Substitutions in a nanobody against an actinomycete SH3 domain-containing protein

The target is an SH3 domain-containing protein from Actinomycetes, and the sequence used here may be just one domain of it. The site is a surface made mostly of loops and short stretches of strand, and the binder is a 112-residue nanobody. All structures and binding outcomes here come from prediction, and none from measurement.

Target sequence: MPGNDHTDPGPNWNWTYYLQLVNGGNPNPPTHNFTTYGSGVRVRSDAKLTASIVTTLPGPTQVFVSCQKQGDPVTAEGTTNNWWSKLRDQGGYITNIYIDHPAAQLPGVPIC

Starting nanobody: EVQLVESGGGLVQAGGSLRLSCVASGIGANLERMAWYRQPPGNERDWVATIGLYRIAYADSVKGRFTVSRDNAKNTLYLQMNSLEPEDTATYYCWDVLRKIWGQGTLVTVSS

Predicted structure:
């Protein structure tokens, strides 16, 4: 399916993801670990496209998301997302548009 | 103790096609978040494609020509490569993002 819109799926869309997460052996709360899926994902000092680049993720990477907040909207592949995730280990923010998850706002992750 | 084995490489003329396979074996093997990389002769490994649970991404140089797919029943990851060009000549590796393991590689040579 080419070019998915990055929209909030309904509850049925999320069930497949949650069932696989439970089968992955983390019953509570497994919801801080996510995976990026592209290359060159920039980690920024704030949830803004003008914020300085702290580091770059060179390829798909497992990340720990400590919290998330709204910031600059980012459009990629015809989808727009204004949610950003703060990465514990990298010390900055990435746009949720590059996280392998169907929802714009990540479930189970607190607001910063 | 999961192992990844690539196959399907070979010599092909420009404009041709190849399909690479990556078979995962071992206890707990699955192909949830996988990537293909390639290493051209004398160069570093470059990201080619990622297939996650929800998202698929491709490097700009291969978009529209390469297709990544997965057969979970066979624990096999595929890379269909069409319209091959000499610059696609490389050793191709599969990468398990969560387990951080590489396959051994399969050589693709594209002749003009």
């Amino acid at each position: 399916m080419p070019g998915n819109d990055h929209t909030d799926p309904g509850p049925n869309w999320n069930w497949t993801y949650y069932l696989q997460l439970v089968n992955g052996g983390n019953p509570n709360p497994p919801t801080h670990n996510f995976t990026t899926y592209g290359s060159g994902v920039r980690v920024r000092s704030d949830a803004k496209l003008t914020a300085s680049i702290v580091t770059t993720l060179p390829g798909p990477t497992q990340v720990f998301v400590s919290c998330q907040k709204q910031g600059d909207p980012v459009t990629a592949e015809g989808t727009t997302n204004n949610w950003w995730s703060k990465l514990r280990d990298q010390g900055g923010y990435i746009t949720n548009i590059y996280i392998d998850h169907p929802a714009a706002q990540l479930p189970g992750v607190p607001i910063c | 103790e999961v192992q990844l084995v690539e196959s399907g490489g070979g010599l092909v003329q420009a404009g041709g096609s190849l399909r690479l396979s990556c078979v995962a074996s071992g206890i707990g093997a699955n192909l949830e978040r996988m990537a293909w990389y390639r290493q051209p002769p004398g160069n570093e490994r470059d990201w080619v494609a990622t297939i996650g649970l929800y998202r698929i991404a491709y490097a700009d140089s291969v978009k529209g020509r390469f297709t990544v797919s997965r057969d979970n029943a066979k624990n096999t990851l595929y890379l269909q490569m069409n319209s091959l060009e000499p610059e696609d000549t490389a050793t191709y590796y599969c990468w398990d993002v969560l387990r951080k393991i590489w396959g051994q590689g399969t050589l693709v040579t594209v002749s003009s």

Numbering runs sequentially along each chain and follows no antibody scheme.

In the starting model, the backbone at the binder's CDR2 residues Leu53, Tyr54 and Arg55 hydrogen-bonds to target Asp100, which also forms a salt bridge with Arg33 of CDR1. Binder Thr50 and Ala57 rest against target Tyr37, while framework Trp47 covers target Gly38, Ser39 and Pro60. From CDR3, Val97 and Leu98 reach the target's Pro60 to Gln62 segment. Each trial is made on the best design so far and compared with it.

1. T50W, in CDR2, is expected to leave affinity about the same. Binder Thr50 hydrogen-bonds to the backbone of target Tyr37 and touches Tyr37 and Pro60. Tryptophan gives up that bond but reaches further, adding contact with target Thr35 and Asp100 and a hydrogen bond to the latter. As the pose shifts, binder Val97 picks up target Gln62 and binder Arg33 loses its salt bridge. Gains and losses may cancel, and the starting design stays.

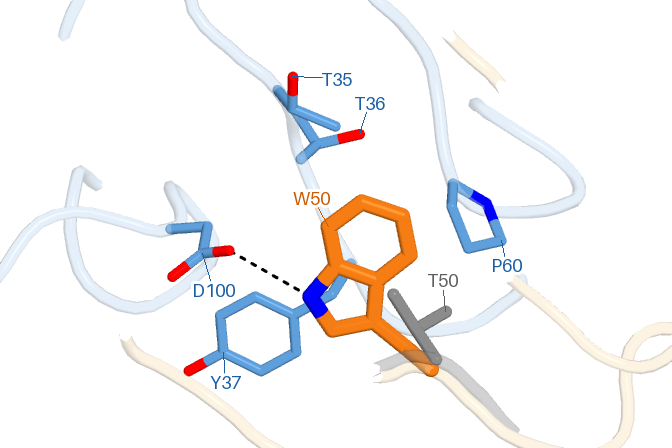
T50W near target Thr35, Tyr37, Pro60 and Asp100, with the old side chain in gray, the new one in orange and target residues in blue. Dashes in these pictures mark polar contacts in a single prediction; some don't hold up in repeat predictions, and the text doesn't count them.

2. T50K and Y54R, both in CDR2, are together expected to reduce affinity sharply. The complex cannot be modelled with confidence, so the new contacts are unknown. Long, flexible, charged side chains may be poor replacements for a threonine tucked against target Tyr37 and Pro60 and a ring lying on target Asp100, His101 and Pro102. Either substitution could be responsible.

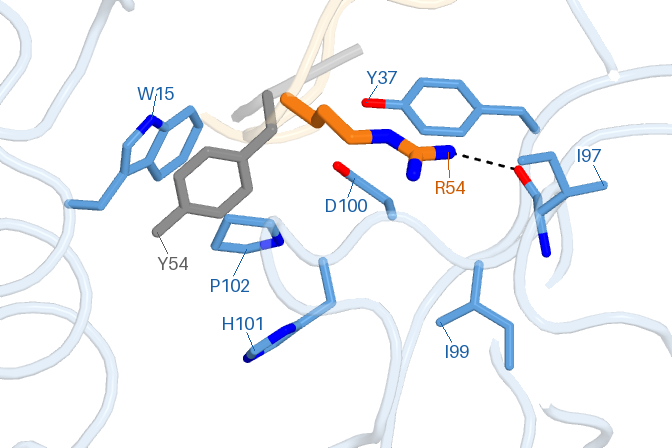
Y54R with target Tyr37, Asp100, His101 and Pro102.

3. Y54K alone is also expected to reduce affinity greatly, and it yields no reliable pose. A lysine near target Asp100 sounds attractive, but this position's hydrogen bond to the aspartate comes from the backbone. The tyrosine side chain supplies a flat surface against target His101 and Pro102, which lysine probably cannot match.

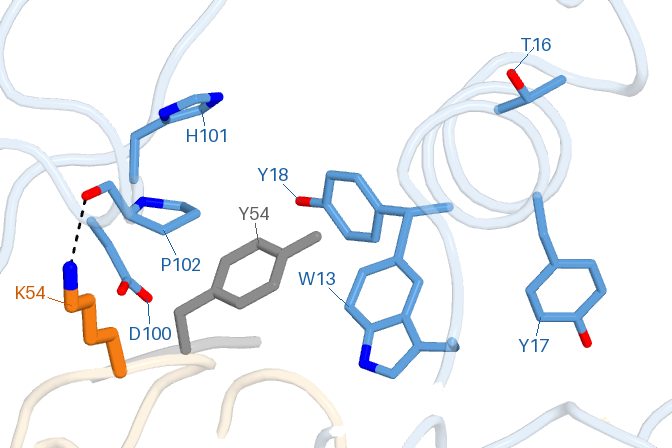
Y54K with target Trp13, Asp100, His101 and Pro102.

4. With R33P in CDR1, predicted affinity drops steeply. Binder Arg33 hydrogen-bonds to target Thr35, packs against it and pairs with target Asp100. Proline can make neither polar interaction, and it also restricts the backbone and removes an amide hydrogen. With no trustworthy pose, lost contacts cannot be separated from a distorted loop.

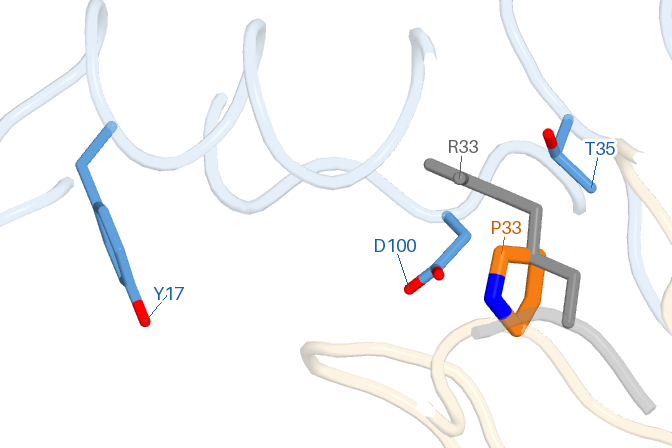
R33P with target Tyr17, Thr35 and Asp100.

5. A large reduction in affinity is expected from R55Y in CDR2. Besides its backbone bond to target Asp100, the arginine lies against target His6, Tyr37 and Asp100, and hydrogen-bonds to His6 and the backbone of His101. A rigid ring may not fit where that flexible chain runs, though the placement of the variant is too uncertain to tell.

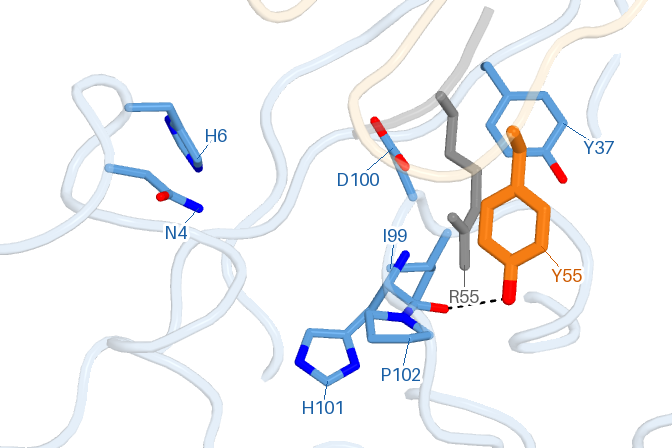
R55Y with target His6, Tyr37, Asp100 and His101.

6. L53S in CDR2, combined with L98I in CDR3, is expected to reduce affinity substantially. Binder Leu53 bonds to target Asp100 through its backbone, and binder Leu98 rests on target Gln62. Serine removes hydrophobic bulk from one loop while isoleucine changes the branching in the other. No convincing pose emerges, and the two effects cannot be told apart.

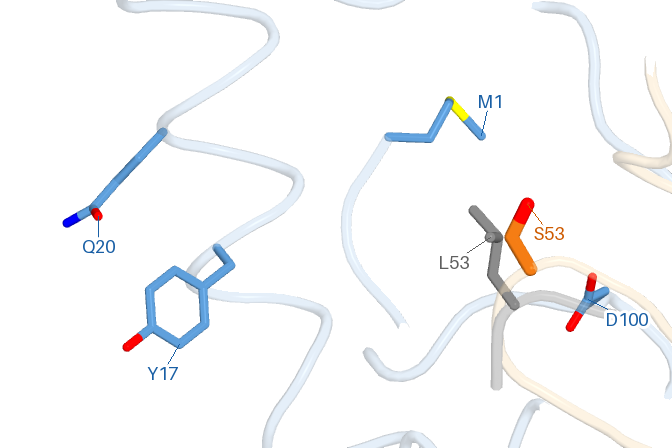
L53S with target Tyr17, Gln20 and Asp100.

7. Pairing G52N with Y54I in CDR2 brings a large predicted loss of affinity. Binder Gly52 only grazes target Asp100, but a side chain there could crowd the neighbouring backbone bonds. Isoleucine at 54 also removes the ring that covers target His101 and Pro102. Both explanations are tentative, since the variant has no dependable binding pose.

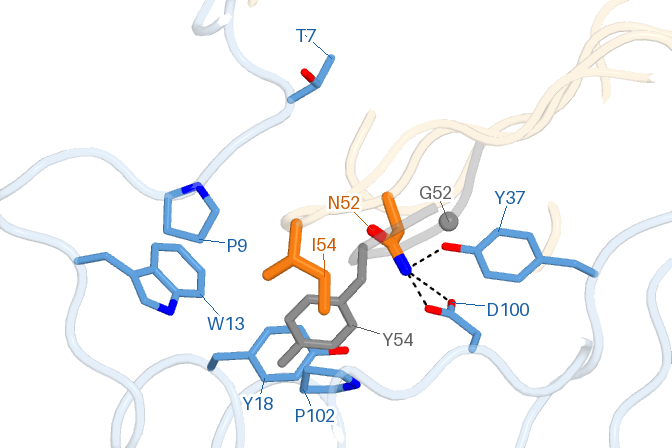
G52N and Y54I with target Trp13, Tyr37, Asp100 and Pro102.

8. L53I is expected to reduce affinity by a wide margin. The original contact, a backbone hydrogen bond to target Asp100, does not explain this, and the variant cannot be confidently placed. Isoleucine branches closer to the main chain than leucine does, so it may disfavor the loop shape that presents that bond.

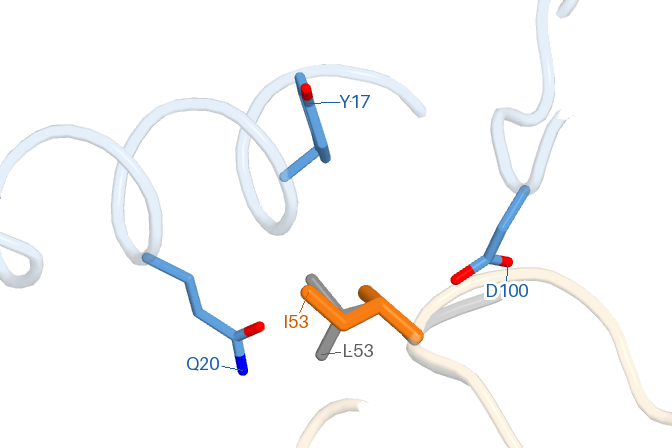
L53I with target Tyr17, Gln20 and Asp100.

9. For A35I, at the end of CDR1, the prediction is much lower affinity. Binder Ala35 just brushes target Pro60, which is already in contact with binder Trp47, Thr50 and Val97. There may be no room for a larger side chain among them, although no reliable model is available to confirm a clash.

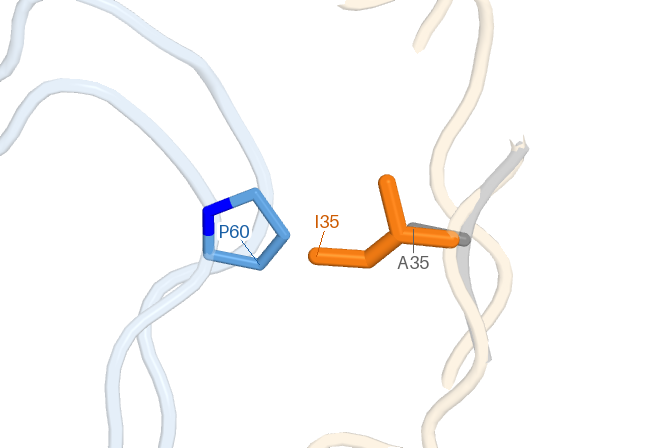
A35I beside target Pro60.

10. T50Y is expected to enhance affinity. The tyrosine keeps contact with target Tyr37 and Pro60, extends to Thr35 and Asp100, and hydrogen-bonds to Asp100 in place of the old bond to the Tyr37 backbone. The pose shifts and binder Arg33 loses its salt bridge. Tryptophan reaches the same residues without a net gain, so contacts alone do not explain the difference, but a smaller ring tipped with a hydroxyl may fit more comfortably. This becomes the best design so far.

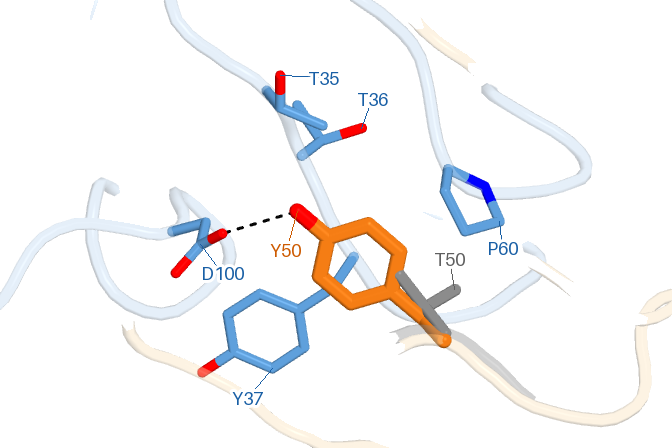
T50Y among target Thr35, Tyr37, Pro60 and Asp100.

11. G52L in CDR2 and R99T in CDR3, added to the Tyr50 design, are expected to reduce affinity severely. Binder Arg99 has no consistent target contact, whereas leucine at 52 puts bulk right beside target Asp100. Both variants that replace Gly52 lack a credible pose, which suggests a need for glycine, but each carries a second substitution.

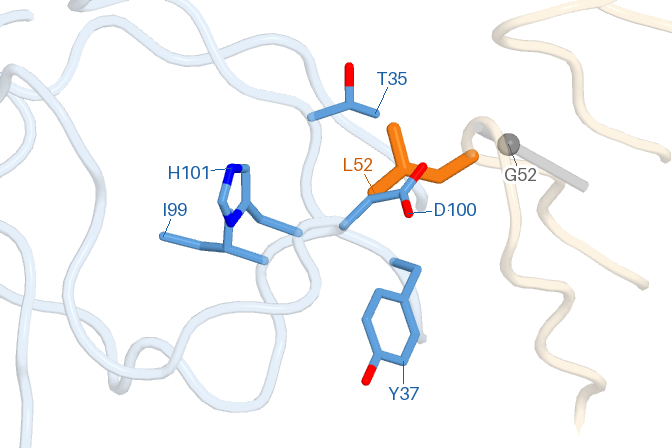
G52L with target Thr35, Tyr37, Asp100 and His101.

12. R33I and Y54W together are expected to enhance affinity. Binder Ile33 still packs against target Thr35, though without arginine's hydrogen bond, and the salt bridge at this position is already gone. Binder Trp54 keeps the backbone bond to target Asp100 and the packing along Asp100 to Pro102, and its larger ring also reaches target Asn12. In the adjusted pose, framework Lys63 forms a salt bridge with target Glu77. Neither substitution can be credited alone, and both join Tyr50 in the best design so far.

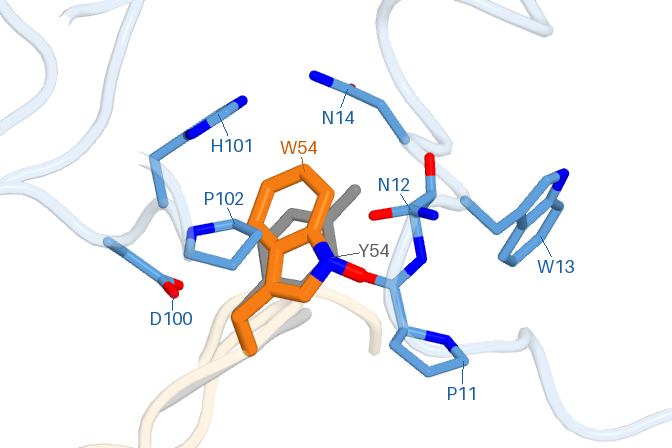
Y54W with target Asn12, Asp100, His101 and Pro102.

13. Y50T with W54Y, which leaves Ile33 as the only difference from the start, is expected to reduce affinity heavily. The pose shifts, and binder Thr50 regains its bond to the target Tyr37 backbone but loses Thr35 and Asp100. Binder Tyr54 touches target Trp15 instead of Asn12. Ile33 apparently cannot sustain the gain without one or both of the replaced rings.

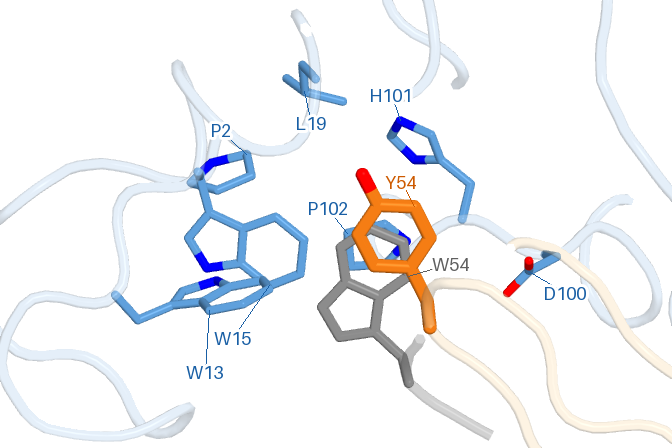
W54Y with target Trp15, Asp100, His101 and Pro102.

14. A29V in CDR1 plus R55T in CDR2 gives a large expected reduction in affinity. Binder position 29 makes no steady target contact as either residue. In a shifted pose, binder Thr55 retains the packing on target Tyr37 and Asp100 and the backbone bond, and trades arginine's bond to the His101 backbone for another to Asp100. So modest an exchange does not explain the loss, and an indirect effect of Val29 remains possible.

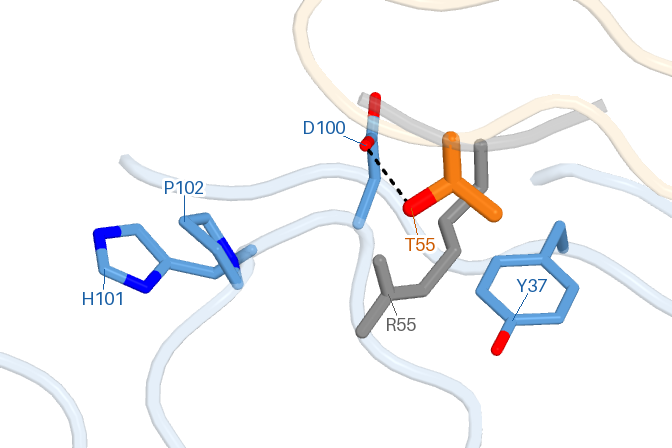
R55T with target Tyr37, Asp100, His101 and Pro102.

15. Y50P is expected to reduce affinity drastically, and the model no longer settles on a clear pose. Proline has neither the reach to span target Thr35, Tyr37, Pro60 and Asp100 nor a hydroxyl to offer the aspartate. It may also disturb the binder strand leading into the CDR2 loop.

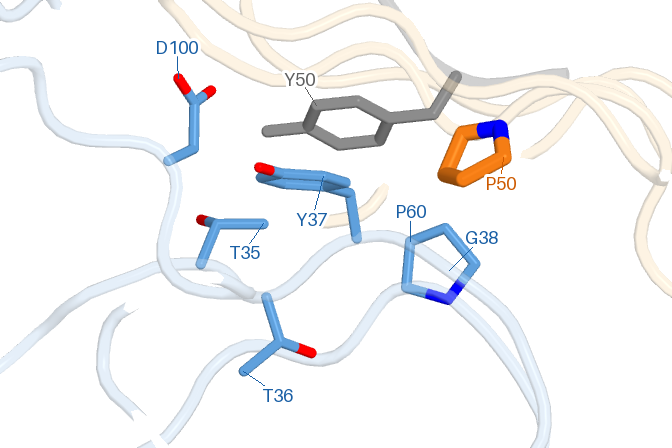
Y50P with target Thr35, Tyr37, Pro60 and Asp100.

16. When G28H in CDR1 accompanies R55Y, affinity is expected to fall a long way. Binder Gly28 has no stable contact with the target, while Arg55 sits against target Tyr37 and Asp100. The pose is again unreliable. R55Y does similar harm on its own in trial 5, making it the likelier cause, though His28 is not cleared.

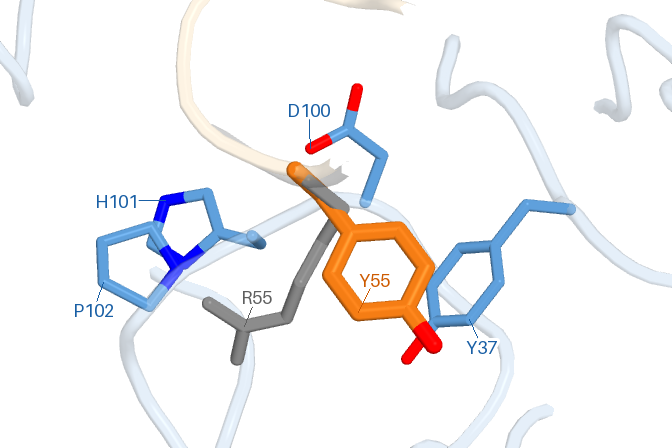
R55Y with target Tyr37, Asp100, His101 and Pro102.

17. R55V is expected to make little difference to affinity. The pose moves and the hydrogen bond to the target His101 backbone disappears, but valine preserves the packing on target Tyr37 and Asp100 and the backbone bond to Asp100. Arginine's charge therefore seems dispensable in this design. Threonine is close to valine in shape, so the loss in trial 14 may reflect its polarity or the accompanying A29V. Arg55 is retained.

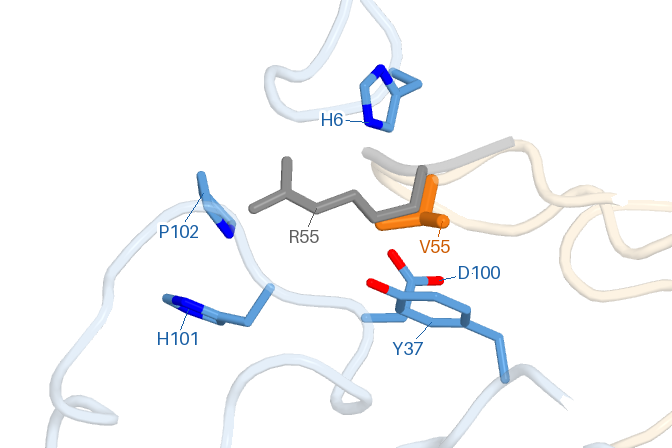
R55V with target His6, Tyr37, Asp100 and His101.

18. Y50L is expected to reduce affinity. Leucine still meets target Tyr37 and Pro60, but it loses Thr35 and Asp100, including the hydrogen bond. The pose shifts, and binder Val97 comes away from target Pro60 and Thr61. Hydrophobic bulk alone appears insufficient here, and the side chain at 50 may help seat CDR3 as well.

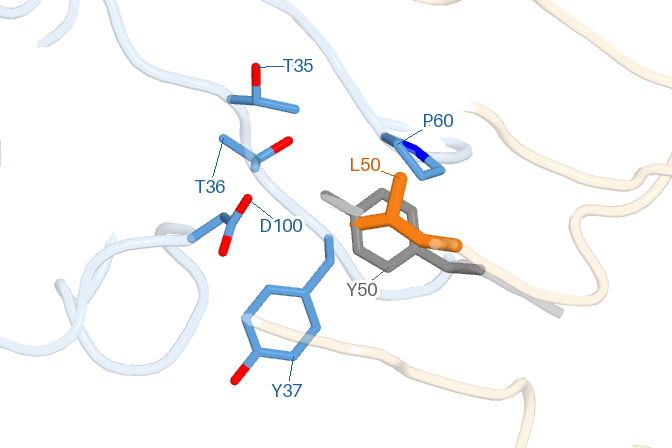
Y50L with target Thr35, Tyr37, Pro60 and Asp100.

19. Y50T on its own is expected to reduce affinity markedly, with no confident placement of the binder. Threonine works in the starting model, where binder Arg33 engages target Asp100. With isoleucine at 33, removing Tyr50 leaves neither position able to bond to that aspartate, which may explain both this loss and the one in trial 13.

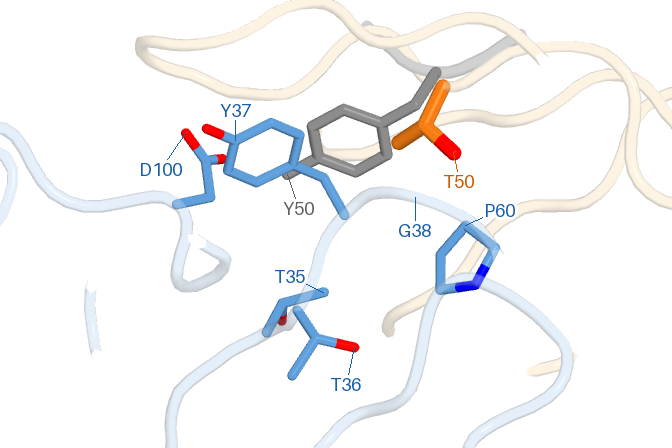
Y50T with target Thr35, Tyr37, Pro60 and Asp100.

The best design overall comes from trial 12 and carries R33I, T50Y and Y54W. Its interface is modelled with confidence, and its predicted affinity is far higher than that of the starting nanobody.

Final nanobody: EVQLVESGGGLVQAGGSLRLSCVASGIGANLEIMAWYRQPPGNERDWVAYIGLWRIAYADSVKGRFTVSRDNAKNTLYLQMNSLEPEDTATYYCWDVLRKIWGQGTLVTVSS

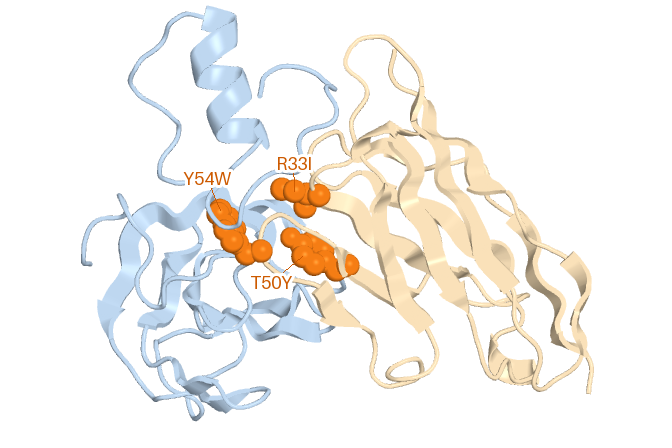
The whole final complex, with the target in pale blue, the binder in pale orange and the side chains that differ from the start as orange spheres.

The predictions favor a binder organized around target Asp100, with backbone hydrogen bonds from binder positions 53 to 55 and a side-chain bond from position 50. Tyrosine does best at 50, where it also spans target Thr35, Tyr37 and Pro60. Position 54 appears to want an aromatic ring over target His101 and Pro102, with tryptophan favored in combination with Ile33 on target Thr35. Position 55 accepts arginine or valine against target Tyr37.

Around this core, the final model has binder Trp47 on target Gly38 to Pro60's neighbouring surface, binder Val97 and Leu98 on target Pro60 to Gln62, and binder Lys63 paired with target Glu77. Binder Glu32 and Leu53 touch target Trp13 and Asn14, respectively.

The predictions argue against proline at binder positions 33 or 50, lysine at 54, tyrosine at 55, and isoleucine at 35 or 53. They also disfavor shortening Tyr50 once Arg33 is gone and, less certainly, replacing Gly52. Although the site centres on an aspartate, they favor a close fit and well-placed hydrogen bonds over added positive charge.